# Reading a helical binder's interface with an Enterococcus lipocalin-like domain

The target is a lipocalin-like domain-containing protein from Enterococcus, and the sequence may cover just one domain of it. The site spans several strands and neighbouring loops. The binder is a 64-residue minibinder with two helices.

Target sequence: MDTENHYNLVINDFKNKLYGEWTYTNSLADGMDFYREISGISFKEDGTYSLKMTSNKGDTNGVISESNGSYKISENGVKQTLEGLTHYVDNYDDFAKQDTGFRANYIQVRFTSSDKEATTGIYIYPNGHLTFENPGLLFNENVTGLSQFEKF

Starting binder: LSREEVIRLFIKDLEKLIKEIEKFLKKAKEEYENKKLDIEKAKMVIEVLIEQFEQILKDYEYHL

Predicted structure:
């Protein structure tokens, strides 16, 4: 199986896990008040995404951030994914003997909206949770590289 | 994420939580002195602070 075929299998597997809606909920305190921030992002098979953050702080109970546009695996993300597979396999003979269901647990994704472009790595862990390498490019400071998004 | 980056983010999250706790204590003291302290509301904020700490631990544990 050539490198292009293995790439397509790995990337398709990652995309199948990525499709859908992902949510991270923060319960936050502010002095004697408390509120929730909900961060959501959806990835569609047509290459579009929707991102929304909502908050009920100060009786706002509304959208504090929203972004819609397209996403695609960045050119550098493709190379890094293939290099990660190579790192796990010493040679092509060993690679052919292993379970070809190697799952990319990390890939770089470029997000493009009407007014900006952002690229960040995305991890999807064995427990099914998702994290962003640089979430500040998409969300606010209450979403960090450790924040685990859950799939609906 | 590298181990060093995970540790750095964990510490940053803890520092932020500490600042939130300090703000709660200052405000709760002020309301107590003014005879305005709502004890049930204060309890709910304490529960939120505990929830934040538990979330930080959960997120950190998975990265180790």
């Amino acid at each position: 199986m050539d490198t292009e075929n293995h790439y397509n299998l790995v990337i398709n597997d990652f995309k199948n896990k990525l499709y859908g809606e992902w949510t991270y909920t923060n319960s936050l305190a502010d002095g004697m008040d408390f509120y929730r921030e909900i961060s959501g992002i959806s990835f569609k098979e047509d290459g579009t995404y929707s991102l929304k953050m909502t908050s009920n702080k100060g009786d706002t109970n509304g959208v504090i951030s929203e972004s819609n546009g397209s996403y695609k695996i960045s050119e550098n993300g493709v190379k890094q994914t293939l290099e990660g597979l190579t790192h796990y396999v010493d040679n092509y003979d060993d690679f052919a003997k292993q379970d070809t269901g190697f799952r990319a647990n990390y890939i770089q994704v470029r997000f493009t909206s009407s007014d900006k472009e952002a690229t960040t790595g995305i991890y999807i862990y064995p427990n099914g949770h998702l994290t962003f390498e640089n979430p500040g490019l998409l969300f606010n400071e209450n979403v960090t590289g450790l924040s685990q998004f859950e799939k609906f | 994420l590298s181990r060093e980056e995970v540790i750095r983010l964990f510490i940053k999250d803890l520092e932020k939580l500490i600042k939130e706790i300090e703000k709660f204590l200052k405000k709760a003291k002020e309301e107590y002195e003014n005879k305005k302290l709502d004890i049930e509301k204060a309890k709910m904020v304490i529960e939120v602070l505990i929830e934040q700490f538990e979330q930080i631990l959960k997120d950190y544990e998975y990265h180790l």

Every structure and outcome here is computed, and none is measured. Each candidate applies one or two swaps to the reference, meaning the best design so far, and is compared with it. Swapped positions always belong to the binder.

## The first helix and the target's loops

We begin with L to E at position 9, where leucine rests against target L146. With this swap in place, predicted binding falls. Glutamate still reaches L146, but a charged group is probably a poor partner for that nonpolar side chain. The starting design remains the reference.

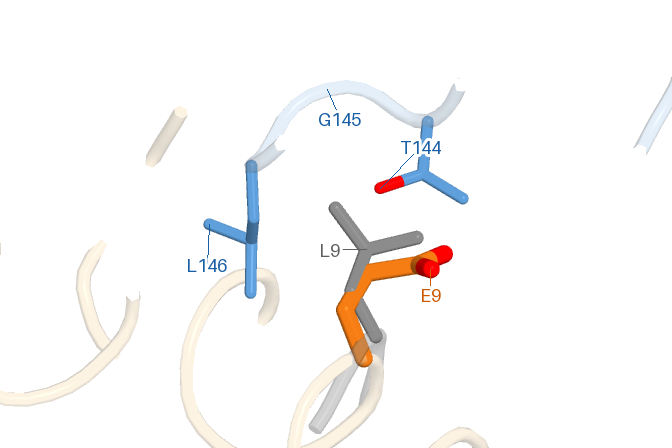
L to E at position 9 beside target T144, G145 and L146, with the old side chain gray, the new one orange and target residues blue. Dashes in these pictures mark polar contacts in a single prediction; the text follows the consensus of the predictions, so the two can differ.

Next comes K to L at position 23. The lysine forms a salt bridge with target D30 and lies against target G31. Where this swap is made, predicted affinity is roughly preserved. Leucine keeps the G31 contact without the bridge, which suggests that this charge pair contributes little. The reference keeps its lysine.

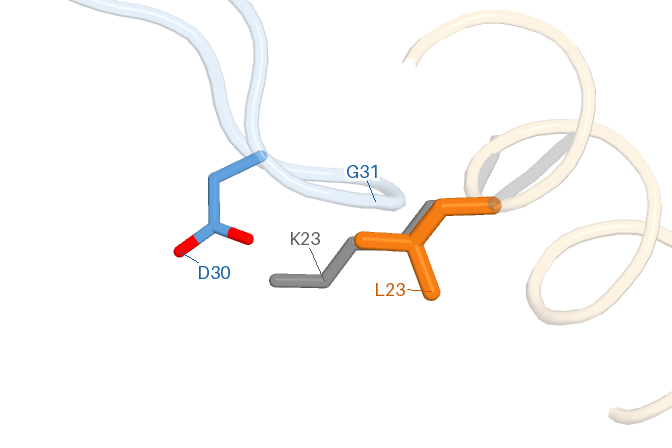
K to L at position 23, with target D30 and G31.

Now pair A to K at position 28 with K to E at position 41. The alanine grazes target M32, and the lysine forms a salt bridge with target D33. In the model, the pair seems to diminish affinity greatly, and no reliable bound arrangement emerges. Glutamate could repel D33, but the two swaps cannot be judged separately.

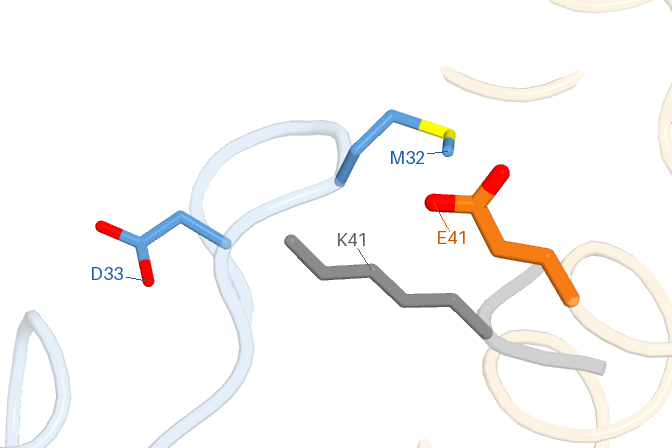
K to E at position 41, with target M32 and D33.

Another candidate combines L to D at position 9, next to target L146, with K to L at position 27, where lysine lies across target G31 and M32. It is predicted to engage the target less strongly than the reference does. Aspartate still meets L146, while the new leucine touches only G31, and binder A42 also loses M32. Either an acid beside L146 or thinner coverage of M32 could be responsible.

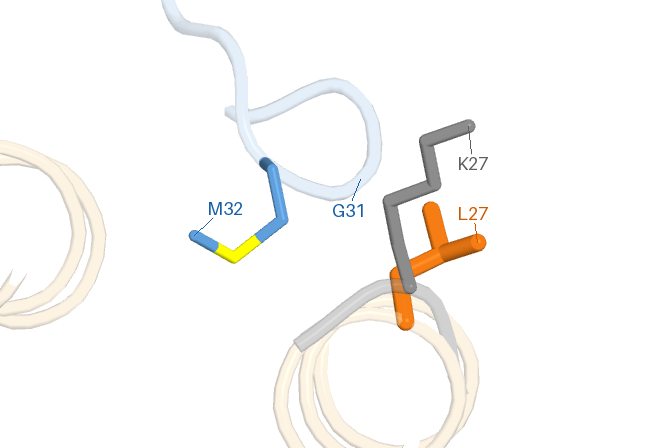
K to L at position 27, with target G31 and M32.

Consider F to L at position 24 together with V to E at position 45. The phenylalanine covers target G31 and M32, and the valine meets M32 from the second helix. With these swaps, the predicted association deteriorates sharply, and the model cannot place the binder with confidence. Shrinking one nonpolar neighbour of M32 while charging another may spoil the packing around it.

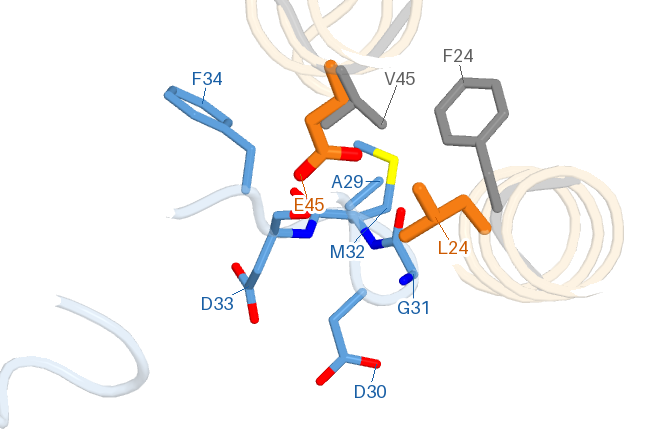
V to E at position 45 and F to L at position 24, laid onto the earlier pose, with target A29 through F34.

## The target stretch from S27 to F34

Take Q to E at position 52. Glutamine sits against target S27 and L28 and hydrogen-bonds to the S27 backbone. With this swap in place, predicted binding rises. Glutamate keeps both packing contacts and bonds to the backbone of target A29 instead. A carboxylate is a good acceptor for a backbone NH, which may explain the gain. This candidate becomes the reference.

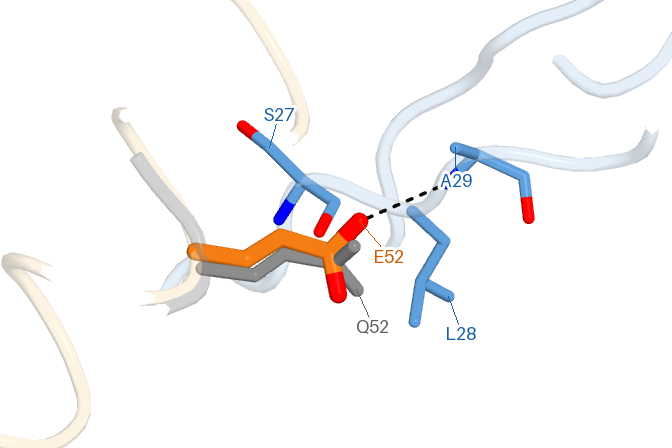
Q to E at position 52, with target S27, L28 and A29.

The next pair is K to R at position 16 and L to A at position 49. The lysine hydrogen-bonds to target N142, and the leucine rests on target A29. Where these swaps are made, computed affinity drops steeply. Arginine only brushes target L28 and N142, and alanine has no consistent partner. Binder L37 and A42 also come away from target M32. Both original contacts are gone, so either swap could be the cause.

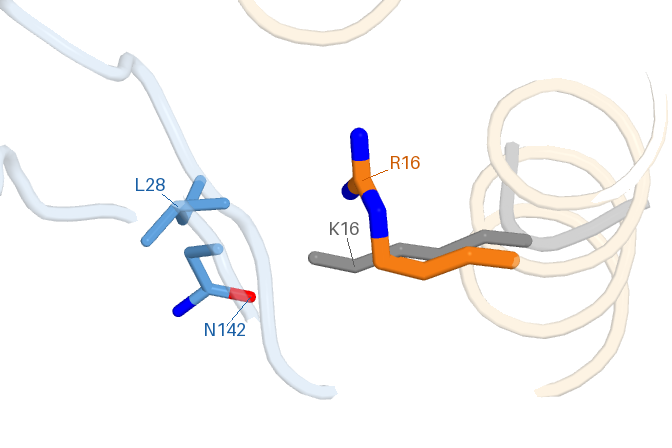
K to R at position 16, with target L28 and N142.

Now try V to R at position 45, where the reference's valine touches target M32 and D33. This swap seems to diminish predicted affinity severely, leaving no dependable model of the complex. Although D33 offers an opposite charge, the space probably suits a compact nonpolar side chain better than a long charged one.

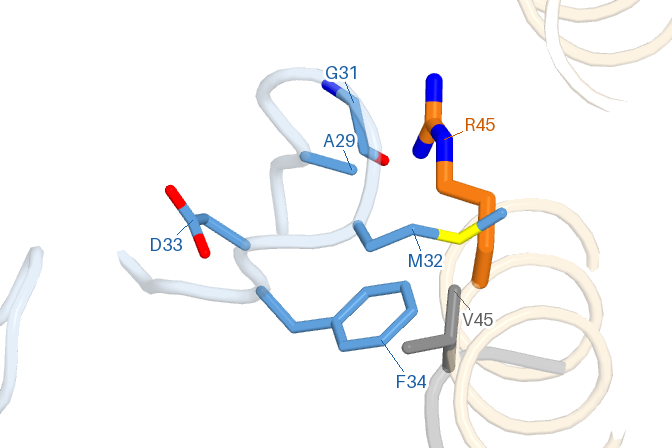
V to R at position 45, with target A29 and G31 through F34.

F to R at position 24 replaces the ring that covers target G31 and M32. This variant is predicted to engage the target far less strongly than the reference does, and its placement is uncertain. Glycine and methionine offer no side-chain partner for a charge, so the broad nonpolar face of phenylalanine is likely the better match.

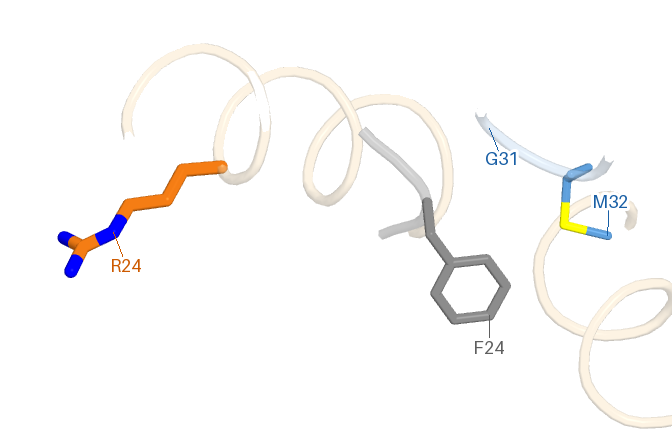
F to R at position 24, laid onto the earlier pose, with target G31 and M32.

With K to F at position 41, we change a lysine that touches target M32 and D33 and forms a salt bridge with the latter. The modelled association deteriorates. Phenylalanine lies against target M32 and F34 but cannot pair with D33, and farther away, binder Q55 and K58 lose their contacts with target Y24 and Q148. The added nonpolar contact apparently does not make up for these losses.

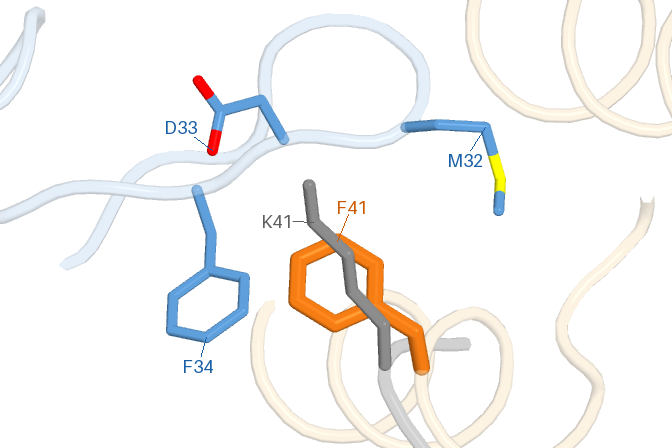
K to F at position 41, with target M32, D33 and F34.

We return to V to E at position 45, this time alone, at the valine beside target M32 and D33. With it in place, predicted binding falls sharply, and no trustworthy pose is found. This swap is therefore enough for a large predicted loss without any change at position 24. Since arginine fares similarly, the likely problem is burying a longer, charged side chain of either sign.

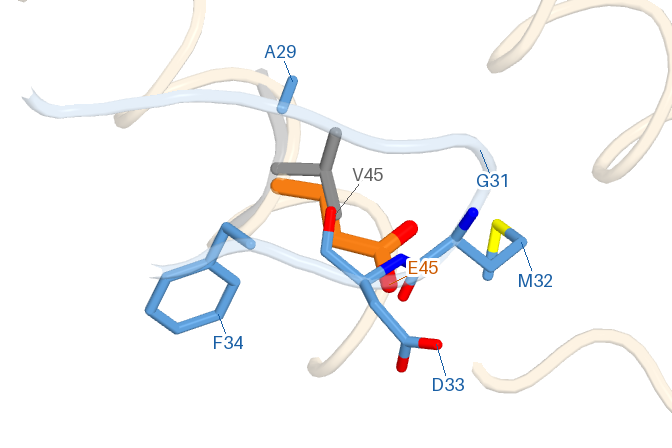
V to E at position 45, laid onto the earlier pose, with target A29 and G31 through F34.

Next, L to K at position 37 accompanies M to L at position 44. The leucine, in the loop between the helices, touches target M32, and the methionine leans on target F34. Where both swaps are made, computed affinity plunges, and the binder has no well-defined placement. A charge near M32 or a branched side chain against F34 might be responsible, but neither is tested alone.

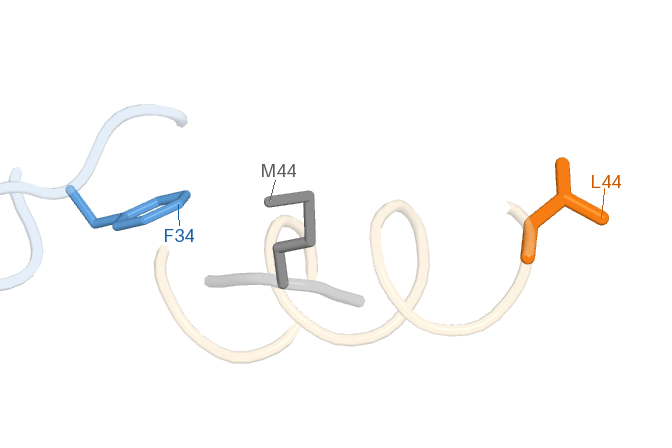
M to L at position 44, laid onto the earlier pose, with target F34.

## The second helix along the strands

One candidate joins D to N at position 38 with E to Y at position 52. The aspartate skims target M32, while the glutamate contacts target S27 and L28 and bonds to the A29 backbone. The pair seems to diminish predicted affinity greatly. Asparagine skims M32 as before, but tyrosine makes only glancing contact with target N26 and S27. That points toward a poor fit for the bulky ring, though it does not isolate it.

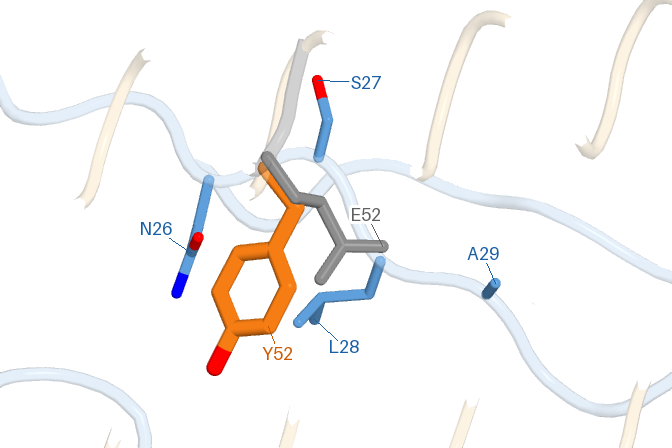
E to Y at position 52, with target N26, S27, L28 and A29.

Now combine E to N at position 52, the same partner of target S27 through A29, with E to M at position 61, where glutamate hydrogen-bonds to target N127. This variant is predicted to engage the target less strongly than the reference does. Asparagine bonds to the S27 backbone but loses the packing, and methionine finds no lasting contact. Binder E20 also sits close to target D30, a possible source of repulsion.

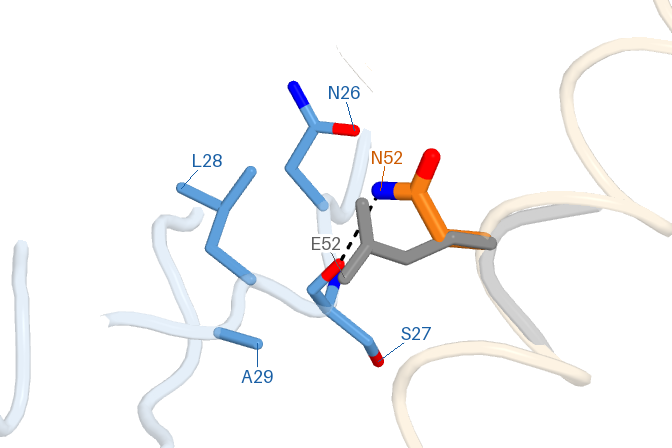
E to N at position 52, with target N26, S27, L28 and A29.

E to L at position 61 replaces the glutamate bonded to target N127 and changes nothing else. With this swap, the predicted association improves. Leucine has no steady target partner, and small gains and losses elsewhere do not clearly explain the result. The N127 bond appears dispensable, which makes position 52 the likelier cause of the previous candidate's decline. The new reference carries both E52 and L61.

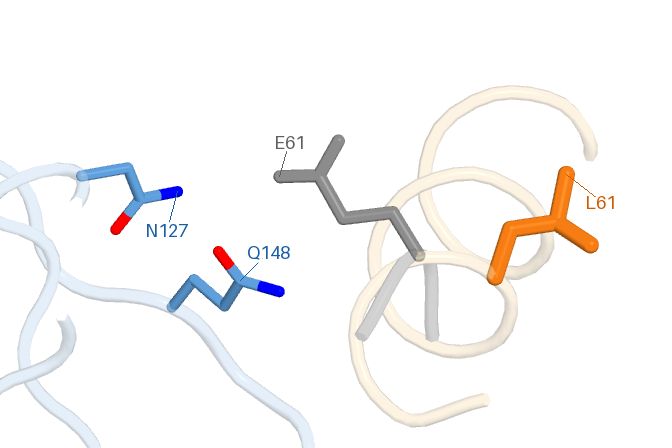
E to L at position 61, with target N127 and Q148.

The following candidate has E to Q at position 52 and D to N at position 59. In this reference, the glutamate only lightly touches target S27, L28 and A29, while the aspartate hydrogen-bonds to target Y24 and rests on target L146. With both swaps in place, predicted binding falls steeply. Glutamine bonds to the S27 backbone again, and asparagine stays on L146 but trades the Y24 bond for one to the L146 backbone. Binder E20 again approaches target D30. Reversing the earlier gain at position 52 probably contributes, and the lost Y24 bond may too.

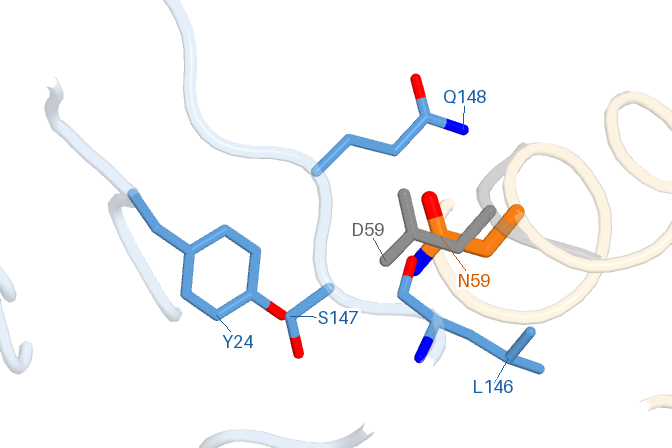
D to N at position 59, with target Y24, L146, S147 and Q148.

Consider L to M at position 1 with V to F at position 48. The leucine touches target G145 and makes a backbone hydrogen bond to target Y123, and the valine contacts target S27, L28 and F34. Where these swaps are made, predicted affinity climbs. Methionine lies against target G145 and L146, without the Y123 bond. Phenylalanine spreads over target S27, F34, Y35 and R36, and binder K41 and V45 now reach F34 as well. Fuller packing around F34 is a plausible reason, but the credit belongs to the pair, and both swaps are kept.

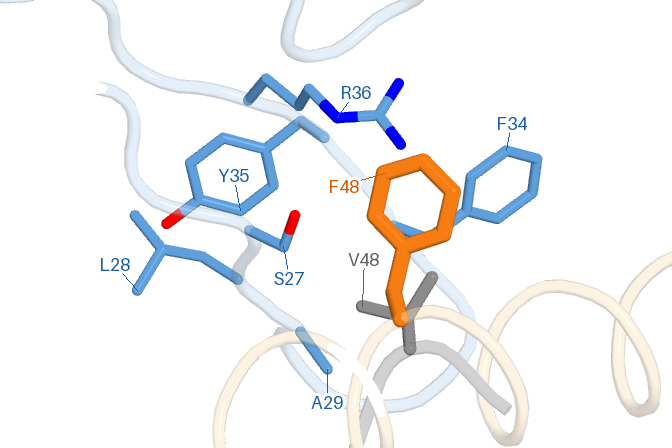
V to F at position 48, with target S27, L28, A29, F34, Y35 and R36.

## The interface as a whole

That last candidate is the best overall. It carries M1, F48, E52 and L61, has a confidently modelled interface, and is predicted to bind far better than the starting design.

Final binder: MSREEVIRLFIKDLEKLIKEIEKFLKKAKEEYENKKLDIEKAKMVIEFLIEEFEQILKDYLYHL

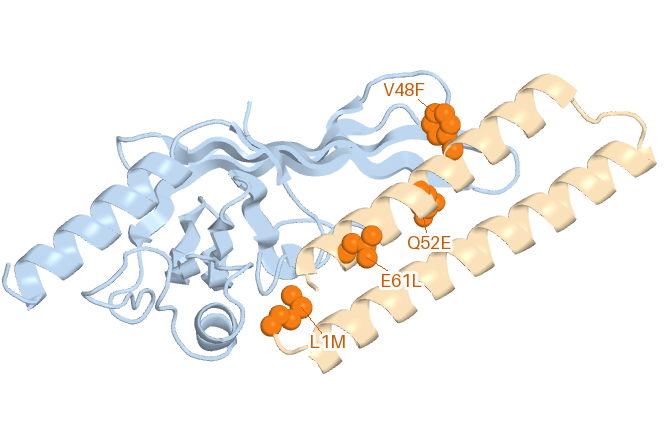
The final complex, with the target pale blue, the binder pale orange and the side chains that differ from the start as orange spheres.

The predictions favor a nonpolar enclosure around target G31, M32 and F34. The clearest evidence supports phenylalanine at binder position 24 and compact valine at 45. Binder L37, M44 and F48 extend this surface, though each is tested only in a pair. Lysine at 41 suits the edge, where it both packs and pairs with target D33. At a second nonpolar patch, target L146 favors leucine over an acid at binder position 9.

Among polar positions, the predictions favor glutamate at 52, although its direct contacts fade in later models. Less certainly, they favor keeping aspartate at 59 for target Y24. Leucine is preferred to glutamate at 61, and the salt bridge from position 23 appears optional. The swaps to avoid are those that put a charge at 24 or 45, an acid at 9, or an aromatic ring in place of the lysine at 41.